# Designing a minibinder against a Flavobacteriales protein

The target is a carboxypeptidase regulatory-like domain-containing protein from a Flavobacteriales bacterium.

Target sequence: MRLVNIACLFLPYLAAAQTAEQVQLHGTVTDARSGKVVHTTVEWRDPAGALMALAPVNTDGRYALFVPADARGTLCVLAENGYADLHVPLPDLRLDARTFGIDLVLQPR

Starting minibinder: QIEELVREFADLVEEVANDSEDYRPFAERNMKALKKLLKRYEKASPEEKARIIRTIRNQMMSMETYLSWQ

A model of the two together, with the target as the first chain:
């Protein structure tokens, strides 16, 4: 065994437990009438309406938003894009799911 | 440590914004939110500092996932 510094012997053993406390929300964003992708921003807002996080929608209509497992509030798409505002209540994410699928369907004005 | 995280965050924001002109307001909103978190971080307890770091990292993971799909 080579004389390496002692710190190298412990590197793999201290994984942060904090990574288990997050959930990836993911899904698609589409127009209810046409079924086509809507390129917009998906927001997480808390129960008071404060912006907590946001994610862009890609060219395939997909988004991903990482939130804490105890997140409360709604996923939102707000009406800057010719659609009615959408607010979807967050489910209980504490069920040890690492990912949670939520497809968002926007209603044209 | 926090300084390196902030630089990485800002780099991700710029990369997402450069991907599409439709994401320019996204960049502005992310940088505004980051500045707000940093003001709190300076005076935060160790527990609150950890929560702020986790918030920043979660948002970075959201941006990284978007970029991985391009």
């Amino acid at each position: 065994m080579r004389l390496v510094n002692i710190a190298c012997l412990f590197l793999p053993y201290l994984a942060a437990a904090q990574t288990a406390e997050q959930v990836q929300l993911h899904g698609t964003v589409t127009d209810a009438r046409s079924g086509k992708v809507v390129h917009t921003t998906v927001e997480w807002r808390d129960p008071a309406g404060a912006l907590m996080a946001l994610a862009p929608v890609n060219t395939d209509g997909r988004y991903a938003l990482f939130v804490p497992a105890d997140a409360r509030g709604t996923l939102c798409v707000l009406a800057e894009n010719g659609y009615a505002d959408l607010h979807v209540p967050l489910p209980d994410l504490r069920l040890d799911a690492r990912t949670f699928g939520i497809d968002l369907v926007l209603q044209p004005r | 440590q926090i300084e390196e995280l902030v630089r990485e965050f800002a780099d991700l924001v710029e990369e997402v914004a450069n991907d599409s002109e439709d994401y320019r307001p996204f960049a502005e909103r992310n940088m505004k939110a980051l500045k707000k978190l940093l003001k709190r971080y300076e005076k935060a307890s160790p527990e609150e500092k950890a929560r702020i770091i986790r918030t920043i990292r979660n948002q970075m993971m959201s941006m990284e996932t978007y970029l991985s799909w391009q």

All structures and binding changes described here are computational predictions, not experimental observations.

## Round 1

Binder R29, on helix 2, forms a salt bridge with target E43 and rests against target L54, near the target's like-charged R45. What does the change R29→S do?

Predicted affinity is far lower, so the starting design remains the parent sequence, the best so far and the basis for the next round. Serine only grazes target L54. Losing the salt bridge and packing probably outweighs any relief from charge repulsion.

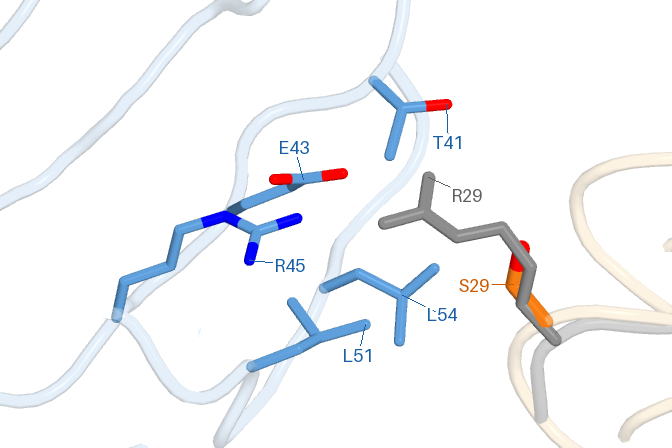
R29→S beside target E43, R45 and L54, with the old side chain gray, the new one orange and target residues blue. The close-ups each come from a single predicted structure, whose polar contacts are dashed; the text goes by what most predictions agree on, which may be fewer bonds.

## Round 2

Binder F26, also on helix 2, covers target L54, A55 and P56. How does F26→V fare?

The variant is a much poorer predicted binder and is dropped. Valine reaches only target P56. Binder Y23 and Q59 gain packing against target V57 and A53, respectively, but this apparently cannot replace the ring's broad hydrophobic contact.

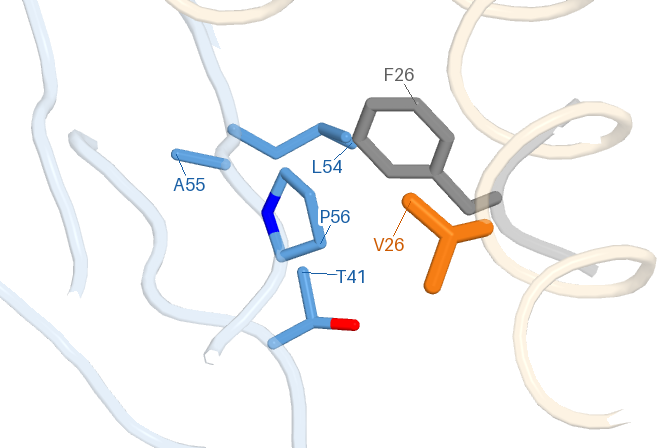
F26→V beside target L54, A55 and P56.

## Round 3

Binder Y66, on helix 3, lies against target P56, V57 and N58. What follows from removing its hydroxyl with Y66→F?

The change is expected to enhance affinity and enters the parent sequence. The ring still meets target P56 and N58, though no longer V57. No new contact explains the gain; perhaps the hydroxyl is costly to bury.

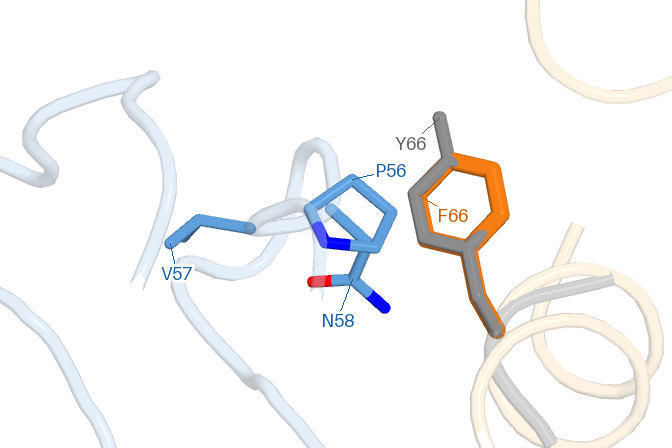
Y66→F beside target P56, V57 and N58.

## Round 4

Binder F26 covers target L54 through P56, binder M61 touches target F66, and binder W69 spans target N58, R62, Y63 and A64. What happens with F26→L, M61→Y and W69→Q together?

They are predicted to destabilize the complex greatly and are discarded. Leucine keeps only target P56, tyrosine adds target Q22, and glutamine hydrogen-bonds to target N58. The binder shifts, gaining a salt bridge from its R54 to target D70 but losing its Y23 contacts. Removing the rings at 26 and 69 may be the main cost, though neither change is isolated.

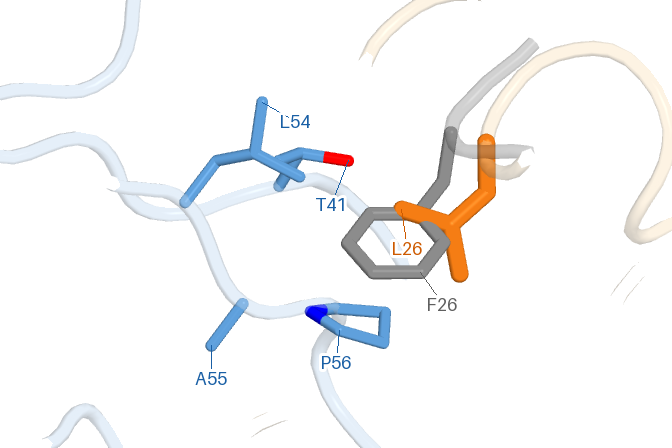
F26→L beside target L54, A55 and P56.

## Round 5

Binder F26 still contacts target L54, A55 and P56. How does F26→V behave now that the parent sequence carries Y66→F?

Predicted affinity is lower, and phenylalanine stays. This time valine touches target L54 as well as P56, and binder Y23 gains a hydrogen bond to the backbone of target T59. The smaller side chain still seems to cover this patch less well.

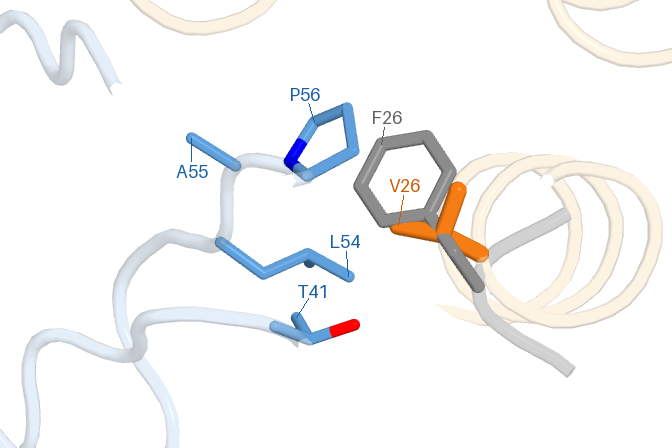
F26→V with target T41, L54, A55 and P56.

## Round 6

Binder Y23 touches target P56 and hydrogen-bonds to the backbone of target V57. Binder F26 covers target L54 through P56, and binder N30 meets target L54. What do Y23→D, F26→Y and N30→D do?

The set is expected to reduce affinity sharply and is not kept. In a shifted pose, binder D23 has no lasting contact, Y26 retains only target P56, and D30 just brushes target L54. Placing carboxylates beside this largely nonpolar patch is a plausible cost, but the effects cannot be separated.

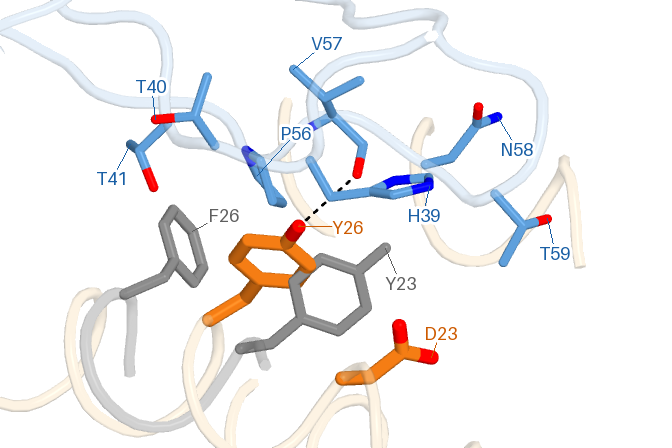
F26→Y and Y23→D near target T41, P56 and V57.

## Round 7

Binder R29 pairs with target E43 and, like binder N30, touches target L54, while binder F66 meets target P56 and N58. What comes of R29→K, N30→Q and F66→Y?

The result is a poorer predicted binder, so the parent sequence stands. All three new residues keep their predecessors' contacts, which leaves little to explain the decline. The restored hydroxyl may contribute, since it reverses round 3.

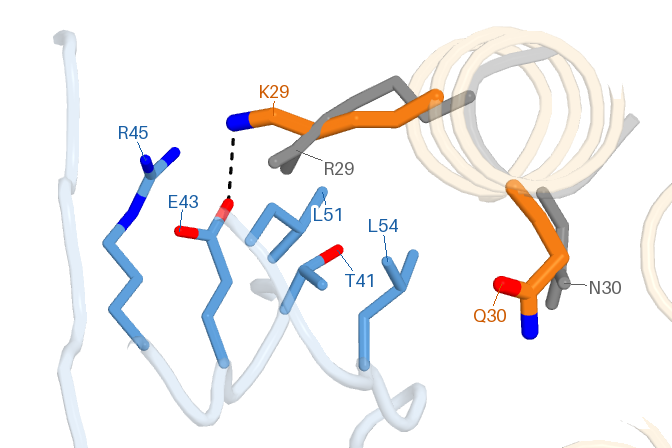
R29→K and N30→Q near target E43, R45 and L54.

## Round 8

The ring of binder F66 sits against target P56 and N58. What is the effect of F66→I?

Predicted affinity is much lower, and the change is rejected. The binder cannot be placed reliably on the target, so its new contacts are unknown. A short, branched side chain may be a poor substitute for a flat ring here.

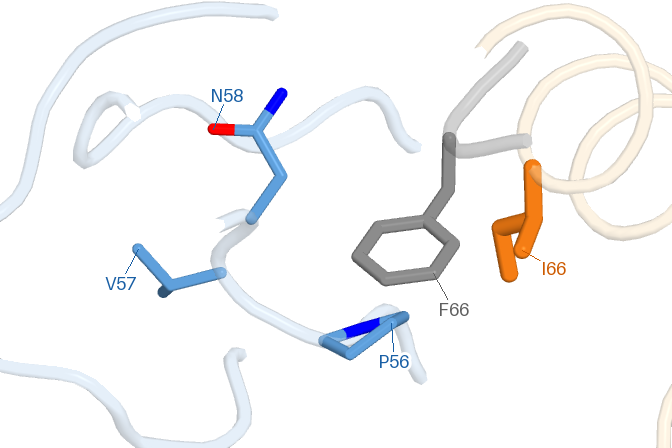
F66→I beside target P56, V57 and N58.

## Round 9

Binder N58, on helix 3, leans on target F66. How does the complex respond to N58→L?

The change is predicted to stabilize the complex and joins the parent sequence. Leucine contacts target Q22, F66, V67 and P68, and binder R54 gains a hydrogen bond to the backbone of target E21. A hydrophobic side chain probably suits this mostly nonpolar surface better than an amide does.

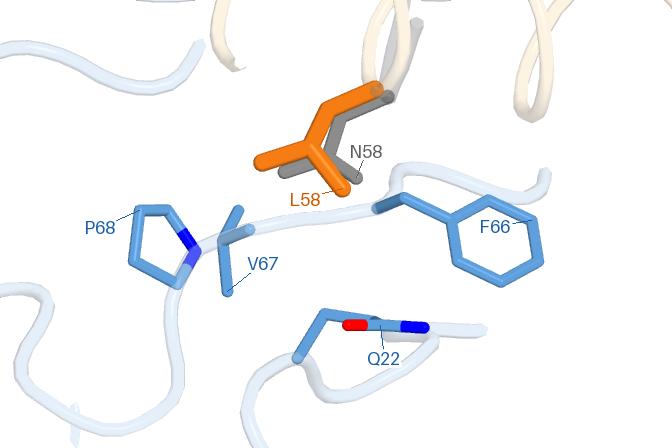
N58→L beside target Q22, F66, V67 and P68.

## Round 10

Binder Y23 engages target P56 and V57, binder R54 meets target E21 and P68, and binder L58 touches target Q22 and F66 through P68. Where do Y23→E, R54→E and L58→I lead?

They give a far poorer predicted binder and are set aside. Binder E23 loses steady contact, E54 touches target A20 instead, and I58 keeps leucine's partners. Losing the tyrosine and bringing negative charge near target E21 are both possible causes.

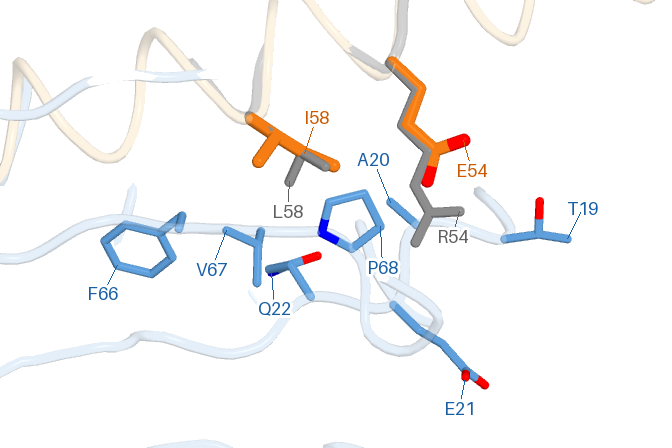
L58→I and R54→E near target A20, E21, Q22, F66 and P68, with the old binder laid onto the new pose.

## Round 11

Binder D22, on helix 2, has no persistent contact with the target. What does D22→V bring?

Predicted affinity is about the same, and the parent sequence keeps aspartate. Valine does not engage the target either, which likely explains the indifference.

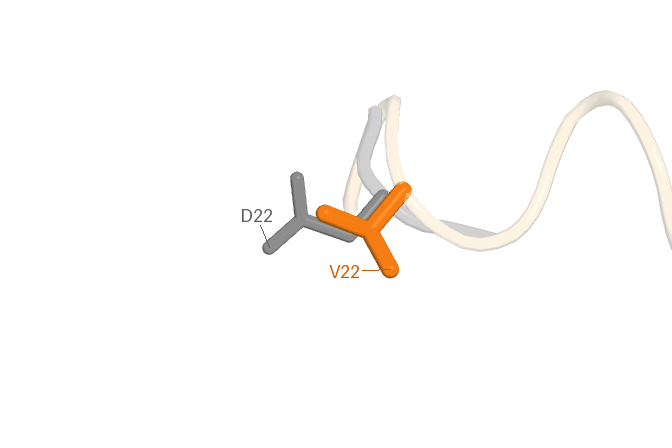
D22→V, with no target residue close enough to be drawn.

## Round 12

Binder R54 hydrogen-bonds to the backbone of target E21 and lies along target E21 and P68. What happens with R54→Q?

The change is expected to leave affinity essentially unchanged and is not carried forward. Glutamine only skims those residues, suggesting that arginine's contacts here add little.

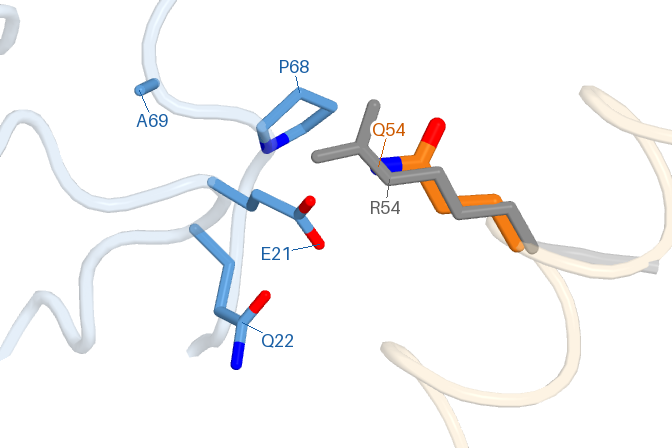
R54→Q beside target E21 and P68.

## Round 13

Binder T65 touches target A64, binder F66 meets target P56 and N58, and binder W69 spans target N58 and R62 through A64. How do T65→F, F66→N and W69→Y fare?

The combination is predicted to destabilize the complex severely and is dropped. Binder F65 adds target F66, while binder N66 touches target P56 and hydrogen-bonds to the backbone of target A64. Binder Y69 makes no steady contact. As rounds 4 and 8 also suggest, the parent's rings at 66 and 69 may be hard to replace.

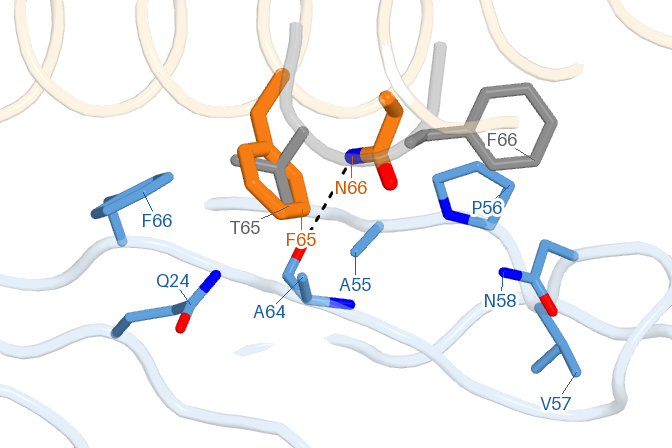
F66→N and T65→F near target P56, N58, A64 and F66.

## Round 14

Binder T55 grazes target M52, binder L58 contacts target Q22 and F66 through P68, and binder S62 hydrogen-bonds to the backbone of target F66. What results from T55→M, L58→T and S62→I?

Predicted affinity is lower, so the parent sequence is retained. Methionine remains marginal, and threonine hydrogen-bonds to target Q22 but loses target V67 and P68. Isoleucine trades serine's hydrogen bond for contact with target A55, L65 and F66. Either loss could contribute to the decline.

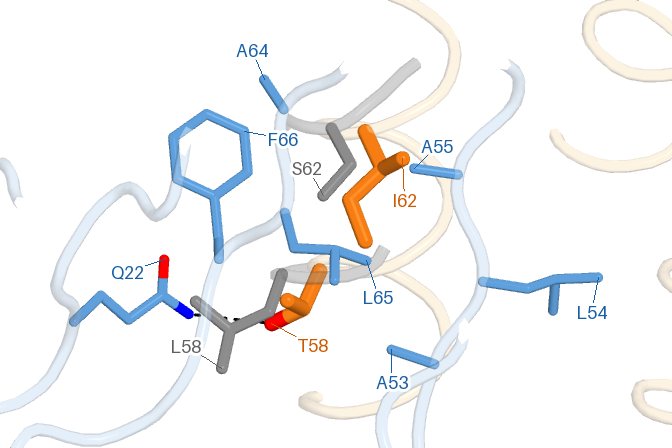
S62→I and L58→T near target Q22, A55, L65 and F66.

## Round 15

Binder L37, on helix 2, makes no sustained contact with the target. What does L37→F do?

The variant is a comparable predicted binder, and leucine stays. The ring reaches target M52, and binder Q59 picks up target A53, but these additions apparently count for little.

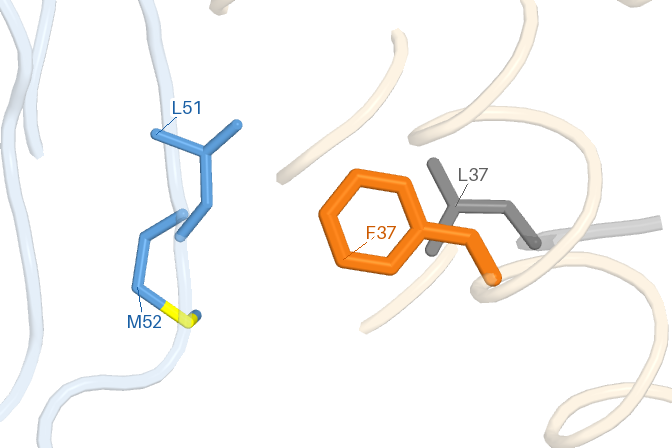
L37→F beside target L51 and M52.

## Round 16

Binder F26 covers target L54, A55 and P56, while binder A33 and K36 have no steady partners on the target. What is the effect of F26→V, A33→L and K36→R?

Together they are expected to enhance affinity, and all enter the parent sequence. Valine touches target L54 and P56, leucine lightly brushes target L51 through L54, and arginine hydrogen-bonds to the backbone of target L51. Binder Y23 and R54 lose their hydrogen bonds to the target backbone. Since F26→V alone lowers predicted affinity in rounds 2 and 5, the gain probably depends on one or both of its companions.

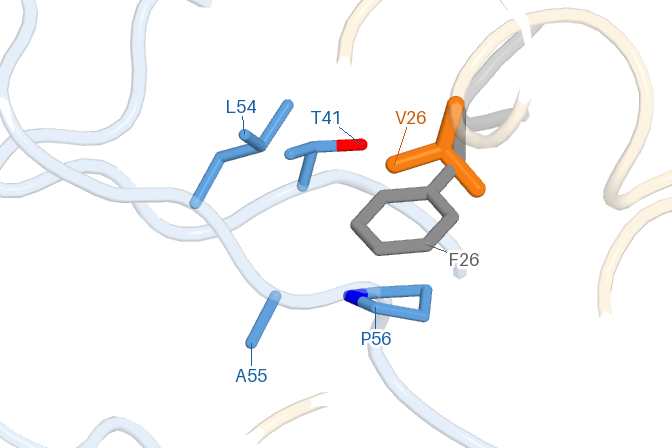
F26→V near target L54, A55 and P56.

## The final design

The best design overall comes from round 16. It carries F26→V, A33→L, K36→R, N58→L and Y66→F, and is a far better predicted binder than the start, with a confidently modelled interface.

Final sequence: QIEELVREFADLVEEVANDSEDYRPVAERNMKLLKRLLKRYEKASPEEKARIIRTIRLQMMSMETFLSWQ

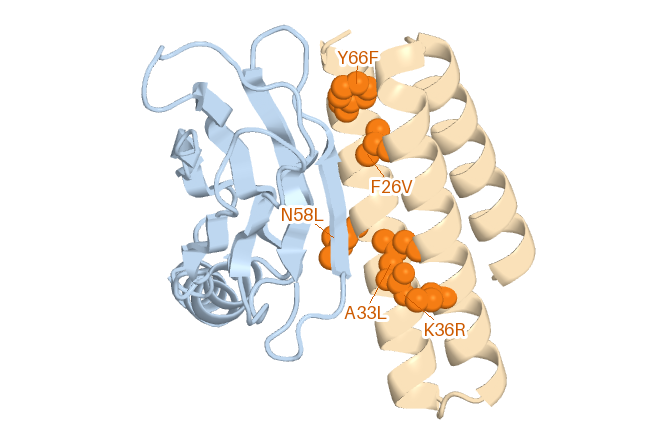
The whole final complex, with the target pale blue, the binder pale orange and side chains that differ from the start as orange spheres.

## What this target wants from a binder

On binder helix 3, the predictions favor leucine at 58, against target F66, V67 and P68, and phenylalanine at 66, against target P56 and N58. Each is supported by a change made alone. Binder W69 and the hydrogen-bonding S62 also look worth keeping, though they are replaced only in combinations. Binder Q59 hydrogen-bonds to the backbone of target L54, and binder M61 and T65 complete the packing.

On helix 2, the predictions favor R29 opposite target E43, tyrosine at 23 against target P56, and a hydrophobic residue at 26 over target L54 and P56. Phenylalanine is preferred at 26 when nothing else changes; valine comes out ahead only alongside binder L33 and R36.

The predictions argue against serine at binder position 29 and isoleucine at 66. Less directly, they disfavor acidic residues at 23 and smaller residues at 69. Single changes at the margins, at 22, 37 and 54, make little predicted difference.